Walking through a nanobody interface on TrbM, one change at a time

The target is the TrbM protein from Halomonadaceae, possibly shown here as a single domain of it: MRFFILIAGLFAAPFAMGQDLPRYDPEAYCQADTDSNSLYNLCIDDEQHYYDALRQRWSDVPADIKRYCIDDNQAGTGRPSYSMLELCISDEVDAAENESSFSFD

The binder is a nanobody, numbered sequentially along the chain shown, and it begins as: DVQLQESGGGSVQAGGSLTLSCTASGLVFRIFLMGWYRQAPGKERELIATISSGGYTYYKDSVQGRFIITRDNTGDNTKSTVTLQMNRLKPEDTAVYYCNTRRYSTGEQTWGQGTRVTVSS

Modelled complex:
């Protein structure tokens, strides 16, 4: 009987809100492929840019989209990255807002 | 597969300007660096300018302040266009200029066929 009972009223209960923003390793991601300090820095700057964007919007992302994009990013052939996570999140949110439909008319 | 379409180049007198353009298609633009290398006769190919998907730039010292690289990721989700505005051109800028894409995680590169730039004194 944890304190879950009462603070929850906890409003959409935190545990139903989906996963936390994952902690990746951008230094390992960016180091895997470059011999150049300048190119490494550009990769790191992009990862910071996309991490900051994800941090600002994360609480507004639906839990099923969070789960899908985190799993998709981890199933890839390389190290996970904030660049690819942000892409997935943006595409899935946009698709959810612009649902397609099919008809046999 | 990444495909590159280059345009621009030509001949100009010292002090003039030229614009090079490169459109890369078939990439996930968020994970690629795009930029320009050049190779002058008898010299090794050198990186002169690079721009990330987020708009971060690198310039070789010899072109800093004269060359401007920009990147447009609009349009198709799998296309990106980079533009190199070359100002106050010098005879030393005479070279073949190559568009380049580099994937962040693997370092895998794709090269354009090259665009000749000639700067006469």
């Amino acid at each position: 009987m944890r304190f879950f009972i009462l603070i929850a009223g906890l409003f959409a209960a935190p545990f139903a809100m989906g996963q936390d923003l994952p902690r990746y390793d951008p230094e390992a991601y960016c180091q895997a492929d470059t011999d150049s300090n300048s190119l490494y820095n550009l990769c790191i700057d992009d990862e910071q840019h996309y991490y900051d964007a994800l941090r600002q919007r994360w609480s507004d992302v639906p839990a099923d989209i969070k789960r899908y994009c985190i799993d998709d990013n981890q199933a890839g052939t390389g190290r996970p990255s904030y660049s690819m996570l942000e892409l997935c999140i943006s595409d899935e949110v946009d698709a959810a807002e612009n649902e397609s439909s099919f008809s046999f008319d | 597969d990444v495909q590159l379409q280059e345009s621009g180049g030509g001949s100009v007198q010292a002090g003039g300007s030229l614009t090079l353009s490169c459109t890369a298609s078939g990439l996930v633009f968020r994970i690629f660096l795009m930029g320009w290398y050049r190779q002058a006769p008898g010299k090794e190919r050198e990186l002169i300018a690079t721009i990330s998907s987020g708009g971060y730039t690198y310039y070789k010292d010899s072109v800093q302040g004269r060359f401007i690289i920009t990147r447009d990721n609009t349009g198709d989700n799998t296309k990106s266009t980079v533009t190199l505005q070359m100002n106050r051109l010098k005879p030393e800028d005479t070279a073949v200029y190559y568009c380049n894409t580099r994937r962040y995680s693997t370092g895998e590169q794709t090269w354009g066929q090259g665009t000749r730039v000639t700067v006469s004194s």

Every structure and every verdict on binding below is computed, and no experiment stands behind any of them.

Round one makes two changes, Y56->R in CDR2 and Y104->F in CDR3. Adding them to the binder is predicted to make binding much weaker, so the starting design remains the parent sequence. In the parent, Y56 lies against the target's D45 and H49, while Y104 packs against Y29, C43 and D46 and hydrogen-bonds to D46. In the variant, neither new side chain is placed with confidence. F104 has no hydroxyl with which to keep the D46 bond, which may contribute, but the two changes can't be separated here.

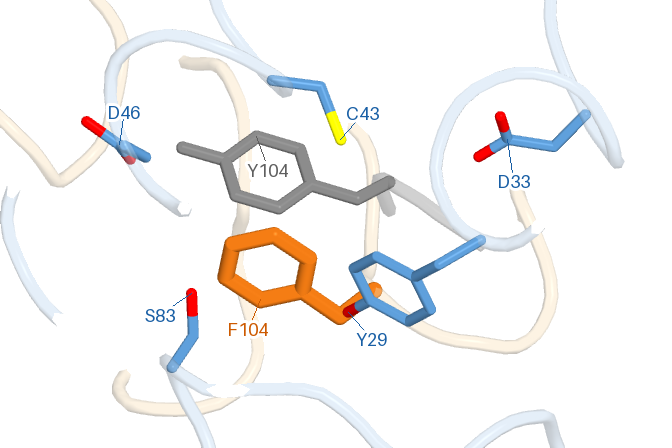
Close-up of Y104->F, with the old side chain gray, the new one orange, and target residues including Y29, C43 and D46 blue. The close-ups each come from a single predicted structure, whose polar contacts are dashed; the description keeps to bonds found in a majority of the models.

Round two makes one change, Y56->N. Affinity for the target is predicted to be reduced, and the parent sequence stays. N56 still touches D45 and picks up a hydrogen bond to D46, and Y58 of the binder gains contact with the target's L42. What disappears is the packing on H49. Asparagine is smaller and has no aromatic ring, so the likely reading is that a new polar bond doesn't repay the lost surface.

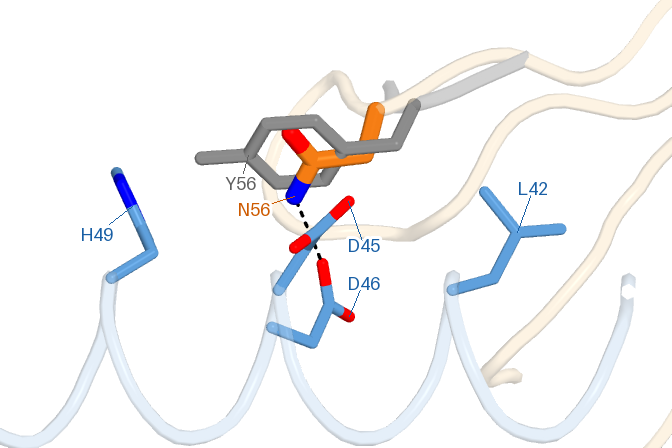
Close-up of Y56->N, with the target's L42, D45, D46 and H49 drawn.

Round three changes the neighbouring CDR2 residue, T57->R. Should this change be adopted, the target is predicted to be held more weakly, so the parent sequence is kept. T57 makes only a marginal contact with L42 to begin with, and the model can't settle on a position for the arginine. The contacts say little more than that the long, charged side chain finds no clear partner.

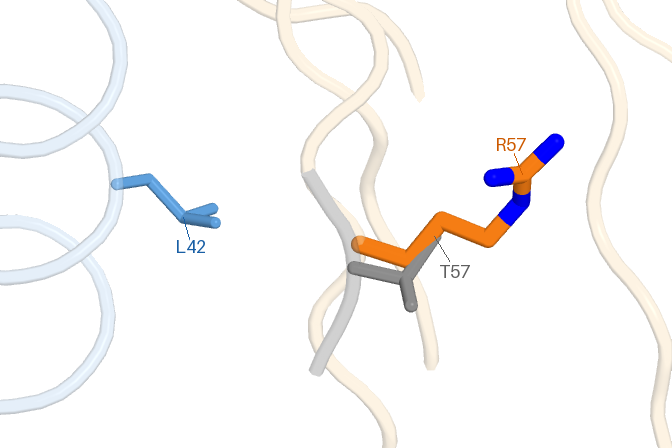
Close-up of T57->R, with the target's L42 drawn.

Round four pairs Y56->F in CDR2 with T106->R in CDR3. The pair is worth a look, because it is predicted to improve binding to the target by a large margin, and the variant becomes the new parent sequence. F56 keeps the contacts with D45 and H49 and adds D46. At 106, where threonine only grazed D33, the arginine's backbone now hydrogen-bonds to D33. The binder's R30 also gains a hydrogen bond to the backbone of S83. Losing the hydroxyl at 56 evidently costs none of the packing there, but the gain belongs to the pair, not to either change alone.

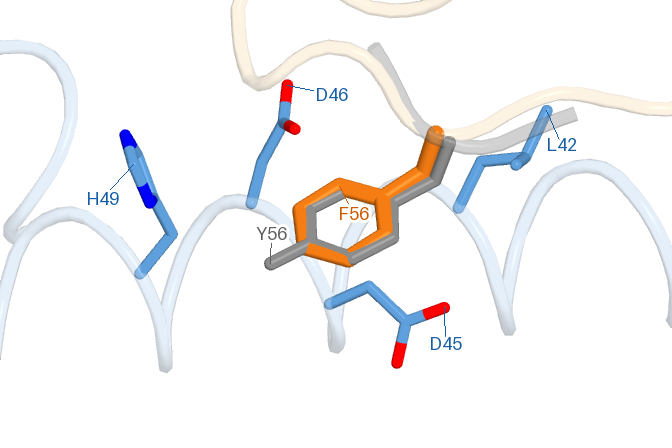
Close-up of Y56->F, with the target's L42, D45, D46 and H49 drawn.

Round five makes one change in CDR1, F29->K. Once this variant is considered, predicted binding is expected to increase relative to the parent sequence, and it becomes the new parent. F29 had only brushed L87. K29 packs on L87 and D91 and forms a salt bridge with D91, a natural match of positive and negative charge. The surroundings shift too: R30 gives up its contacts with Y50, S83 and E86, while F32 reaches D46, Y104 reaches M84, and R102 forms a salt bridge with D35. The new charge pairing probably helps, though the rearrangement may share in the effect.

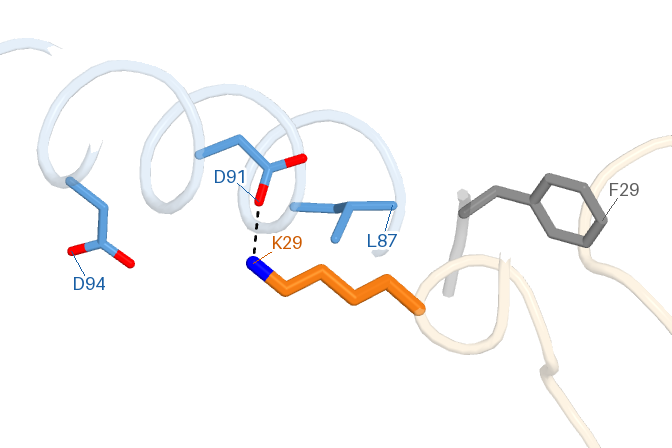
Close-up of F29->K, with the target's L87, D91 and D94 drawn.

Round six makes two changes, S53->R in CDR2 and R103->E in CDR3. With them, this binder is predicted to grip the target better, and the variant becomes the new parent sequence. S53 had hydrogen-bonded to D46 and Y50. R53 packs on Y50 and L87, forms a salt bridge with E86, and hydrogen-bonds to the backbone of S83, while its own backbone bonds to Y50. Residue 103 makes only slight contact with D33 before and after. The visible gains are therefore at 53, although no variant here tests R103->E alone.

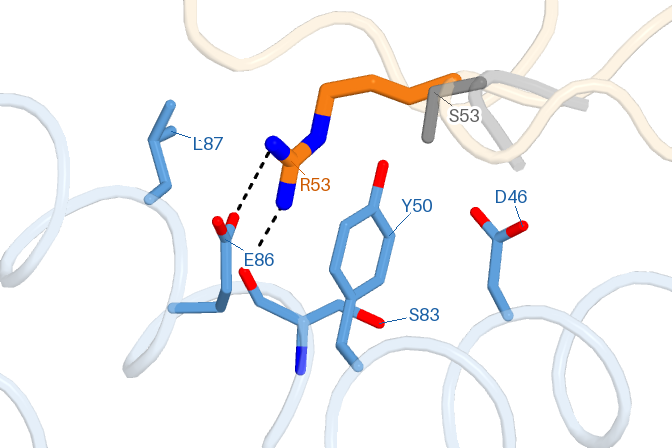
Close-up of S53->R, with the target's D46, Y50, S83, E86 and L87 drawn.

Round seven makes two changes, R53->L in CDR2 and S105->T in CDR3. Adding them is predicted to make binding much weaker, and the parent sequence stays. L53 still packs on Y50 and L87 but loses the salt bridge with E86 and the hydrogen bonds to Y50 and S83. T105 keeps the backbone hydrogen bonds to Y29 and D33 that S105 makes. The contacts point towards the uncharged leucine as the likelier problem, without proving it.

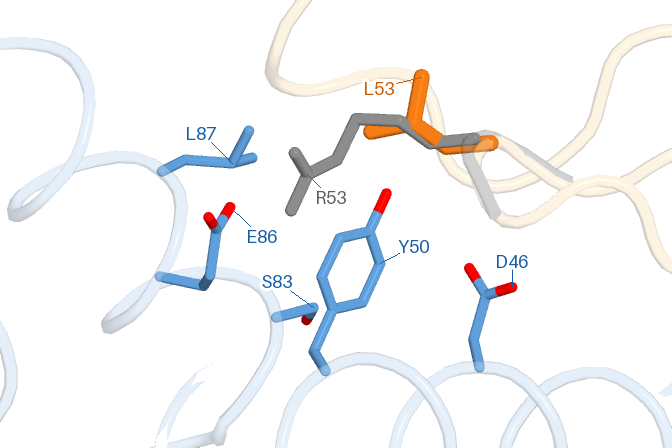
Close-up of R53->L, with the target's D46, Y50, S83, E86 and L87 drawn.

Round eight combines F32->Y in CDR1 with S52->D in CDR2. Predicted affinity for the target is greatly reduced, and the parent sequence is retained. In the parent, F32 packs on L42, C43 and D46, and S52 hydrogen-bonds to D46. Neither replacement is placed confidently. An aspartate at 52 would bring negative charge towards the target's own D46, a plausible source of trouble, but the effect of each change remains unresolved.

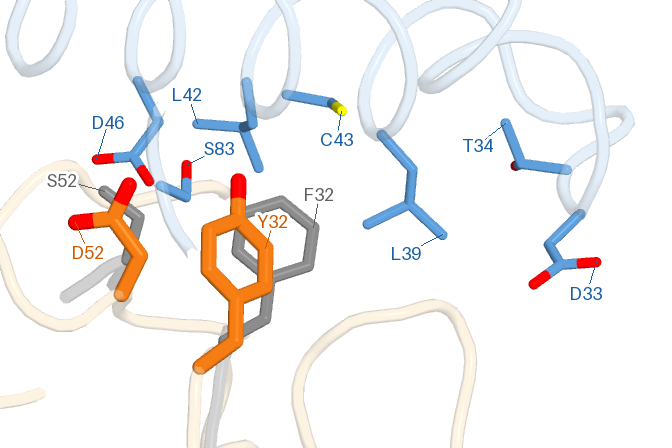
Close-up of F32->Y and S52->D, with target residues including L42, C43 and D46 drawn.

Round nine makes one change, R53->Y. Should it be adopted, the target is predicted to be held far more weakly, so the parent sequence doesn't change. Y53 packs on Y50 but loses L87, the salt bridge with E86 and the hydrogen bonds to Y50 and S83. K29 also loses its packing on D91, and R30 its contact with M84. Here the change stands alone: an aromatic ring doesn't replace arginine at 53, probably because it carries no positive charge for E86.

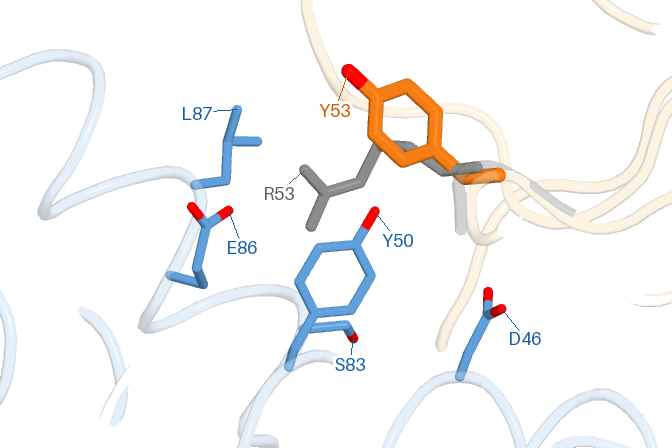
Close-up of R53->Y, with the target's D46, Y50, S83, E86 and L87 drawn.

Round ten puts R53->Y together with S52->N. The combination is worth a look, because it is predicted to impair binding severely; the parent sequence stays. Neither new side chain has a trustworthy position, so the arginine's contacts and the S52 bond to D46 are no longer seen. Since R53->Y is already predicted to be very costly by itself, this round can't show what S52->N does.

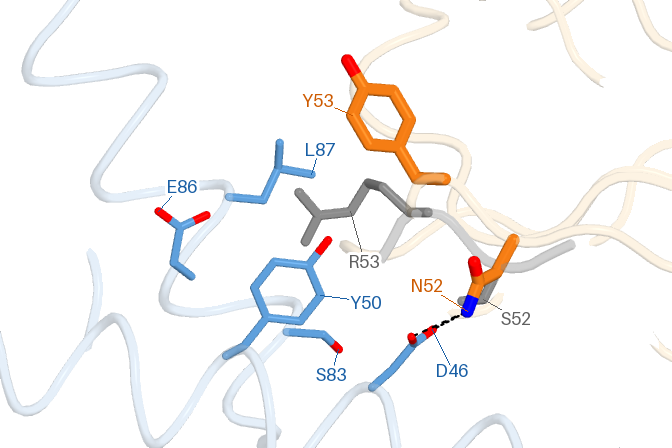
Close-up of R53->Y and S52->N, with the target's D46, Y50, S83, E86 and L87 drawn.

Round eleven makes two changes in CDR2, R53->V and F56->N. Once the variant is considered, predicted binding is expected to decrease sharply relative to the parent sequence, which is kept. V53 makes only slight contact with D46 and Y50. N56 hydrogen-bonds to D46 but no longer packs on D45, D46 and H49. The double change replaces a charged side chain and an aromatic one with smaller groups, and the loss of both surfaces is a reasonable explanation.

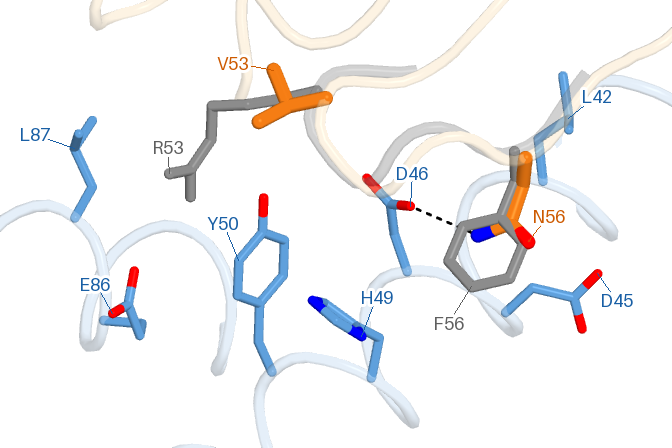
Close-up of R53->V and F56->N, with target residues including D45, D46, H49, Y50 and E86 drawn.

Round twelve makes two changes, K29->R in CDR1 and Y104->F in CDR3. With them, this binder is predicted to grip the target worse, and the parent sequence stays. R29 keeps the salt bridge with D91 and the packing on L87, but not the packing on D91. F104 still packs on S83 and M84 but loses the hydrogen bond to D46, as expected without a hydroxyl. R53 gains a bond to Y50 and loses its bond to the S83 backbone. The missing D46 bond may matter, but the changes are not separated.

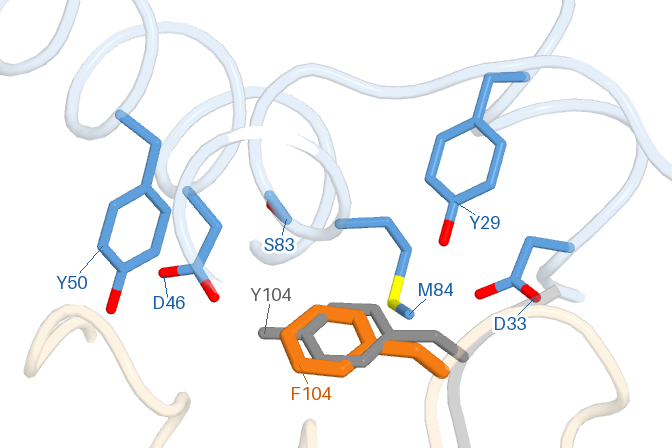
Close-up of Y104->F, with target residues including D46, S83 and M84 drawn.

Round thirteen makes two changes, L33->W in CDR1 and G54->S in CDR2. Adding them is predicted to make binding much weaker, and the parent sequence is kept. W33 packs on L39 but not on L42, which L33 also covers. S54 hydrogen-bonds to D46 and touches H49, yet the glycine's backbone bonds to D46 and Y50 are gone. F32 loses L42 as well. Both replacements are bulkier, and that extra size may disturb a close fit.

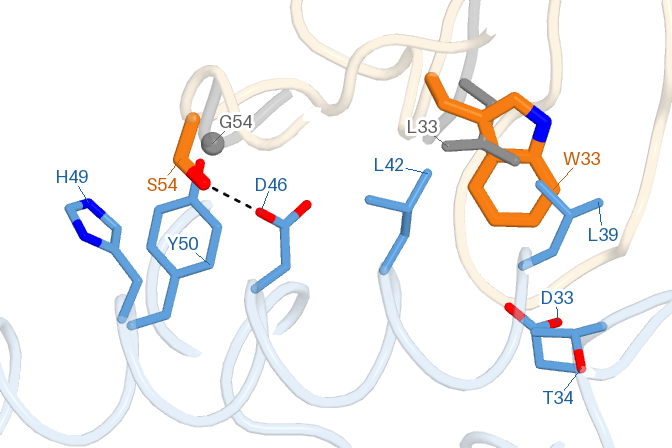
Close-up of L33->W and G54->S, with target residues including L39, L42, D46 and Y50 drawn.

Round fourteen makes two changes, R30->Y in CDR1 and S105->A in CDR3. Predicted affinity for the target is essentially unchanged, and the parent sequence stays. Y30 packs on M84, as R30 does, and adds L87, while K29 loses its packing on D91. A105 keeps the hydrogen bonds to Y29 and D33, which makes sense because the backbone forms them, not the serine's side chain.

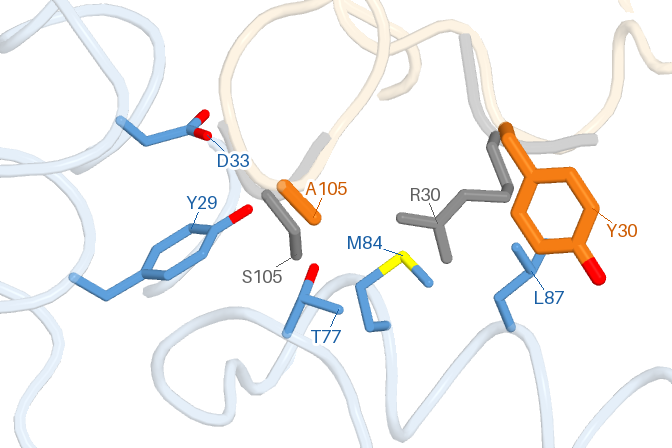
Close-up of R30->Y and S105->A, with the target's Y29, D33, T77, M84 and L87 drawn.

Round fifteen makes one change in CDR1, F32->D. Should it be adopted, the target is predicted to be held more weakly, so the parent sequence remains. F32's packing on L42, C43 and D46 vanishes, and D32 sits near D33, where like charges should repel. Y104 also loses its bond to D46. New contacts from L47 to L39 and from R102 to D33 don't appear to compensate.

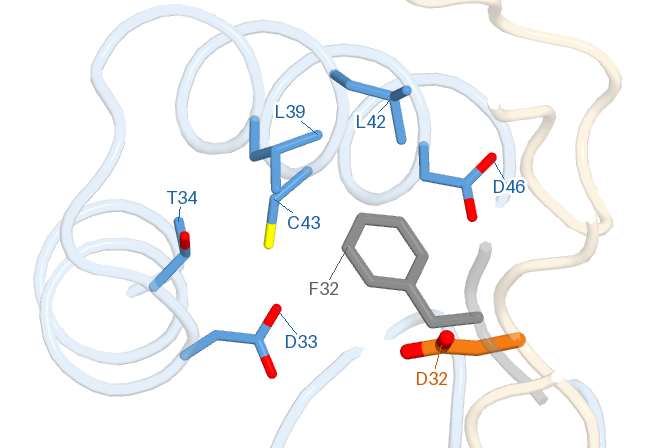
Close-up of F32->D, with target residues including D33, L42, C43 and D46 drawn.

Round sixteen makes two changes, F56->Y in CDR2 and Y104->R in CDR3. They are worth a look, because together they are predicted to impair binding strongly, and the parent sequence stays. Y56 keeps D45 and H49 but not D46. R104 loses the D46 hydrogen bond and the packing on S83 and M84, and only grazes Y29. The greater loss of contact is at 104, though the joint result can't be divided.

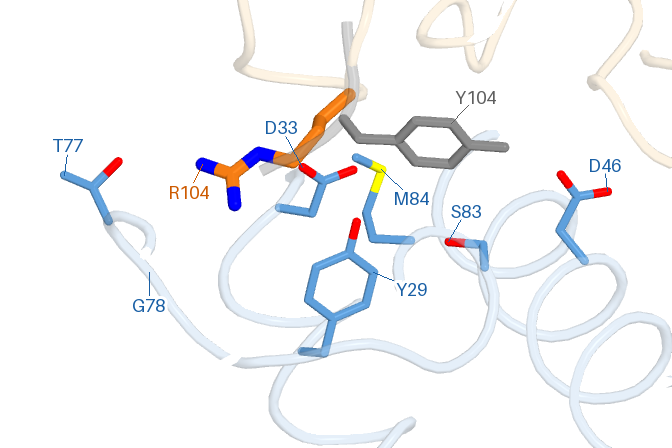
Close-up of Y104->R, with target residues including Y29, D46, S83 and M84 drawn.

The best design overall is thus the one from round six, predicted to bind far better than the start, with F29->K, S53->R, Y56->F, R103->E and T106->R: DVQLQESGGGSVQAGGSLTLSCTASGLVKRIFLMGWYRQAPGKERELIATISRGGFTYYKDSVQGRFIITRDNTGDNTKSTVTLQMNRLKPEDTAVYYCNTREYSRGEQTWGQGTRVTVSS

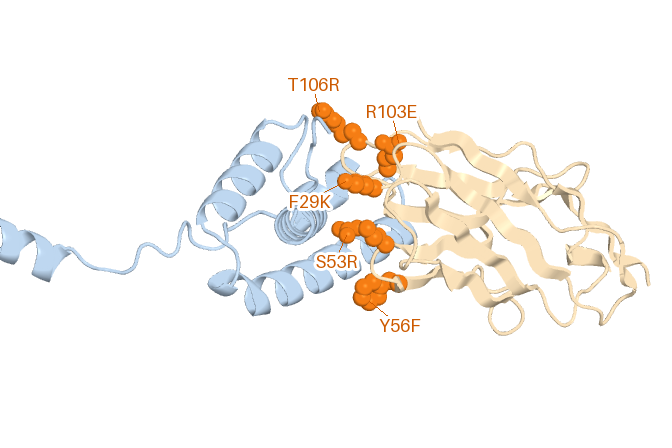
The whole final complex, with the target pale blue, the binder pale orange, and the side chains that differ from the start shown as orange spheres.

What the predictions favor is a binder that pairs positive charge with the target's acids while keeping aromatic and greasy side chains packed on its helices. The clearest cases are K29, which meets D91, and R53, which meets E86; tyrosine at 53 is very costly alone, and leucine and valine fare no better in pairs. Position 32 wants phenylalanine against L42 and C43, not aspartate. Position 56 wants an aromatic ring, since asparagine alone weakens predicted binding; phenylalanine is in the best design, but its edge over tyrosine is never isolated. Y104, with both its ring and its hydroxyl, looks worth keeping, as do S52, L33 and G54, though each was changed only alongside something else. R106 arrived with F56 and shares its credit. R30 and S105 seem more forgiving, at least when changed together to tyrosine and alanine. The things to avoid are acids facing the target's acidic patches, small polar groups in place of packed rings, and the assumption that any added arginine will help: at 57 it weakens predicted binding, and at 56 and 104 it appears only in pairs that do badly.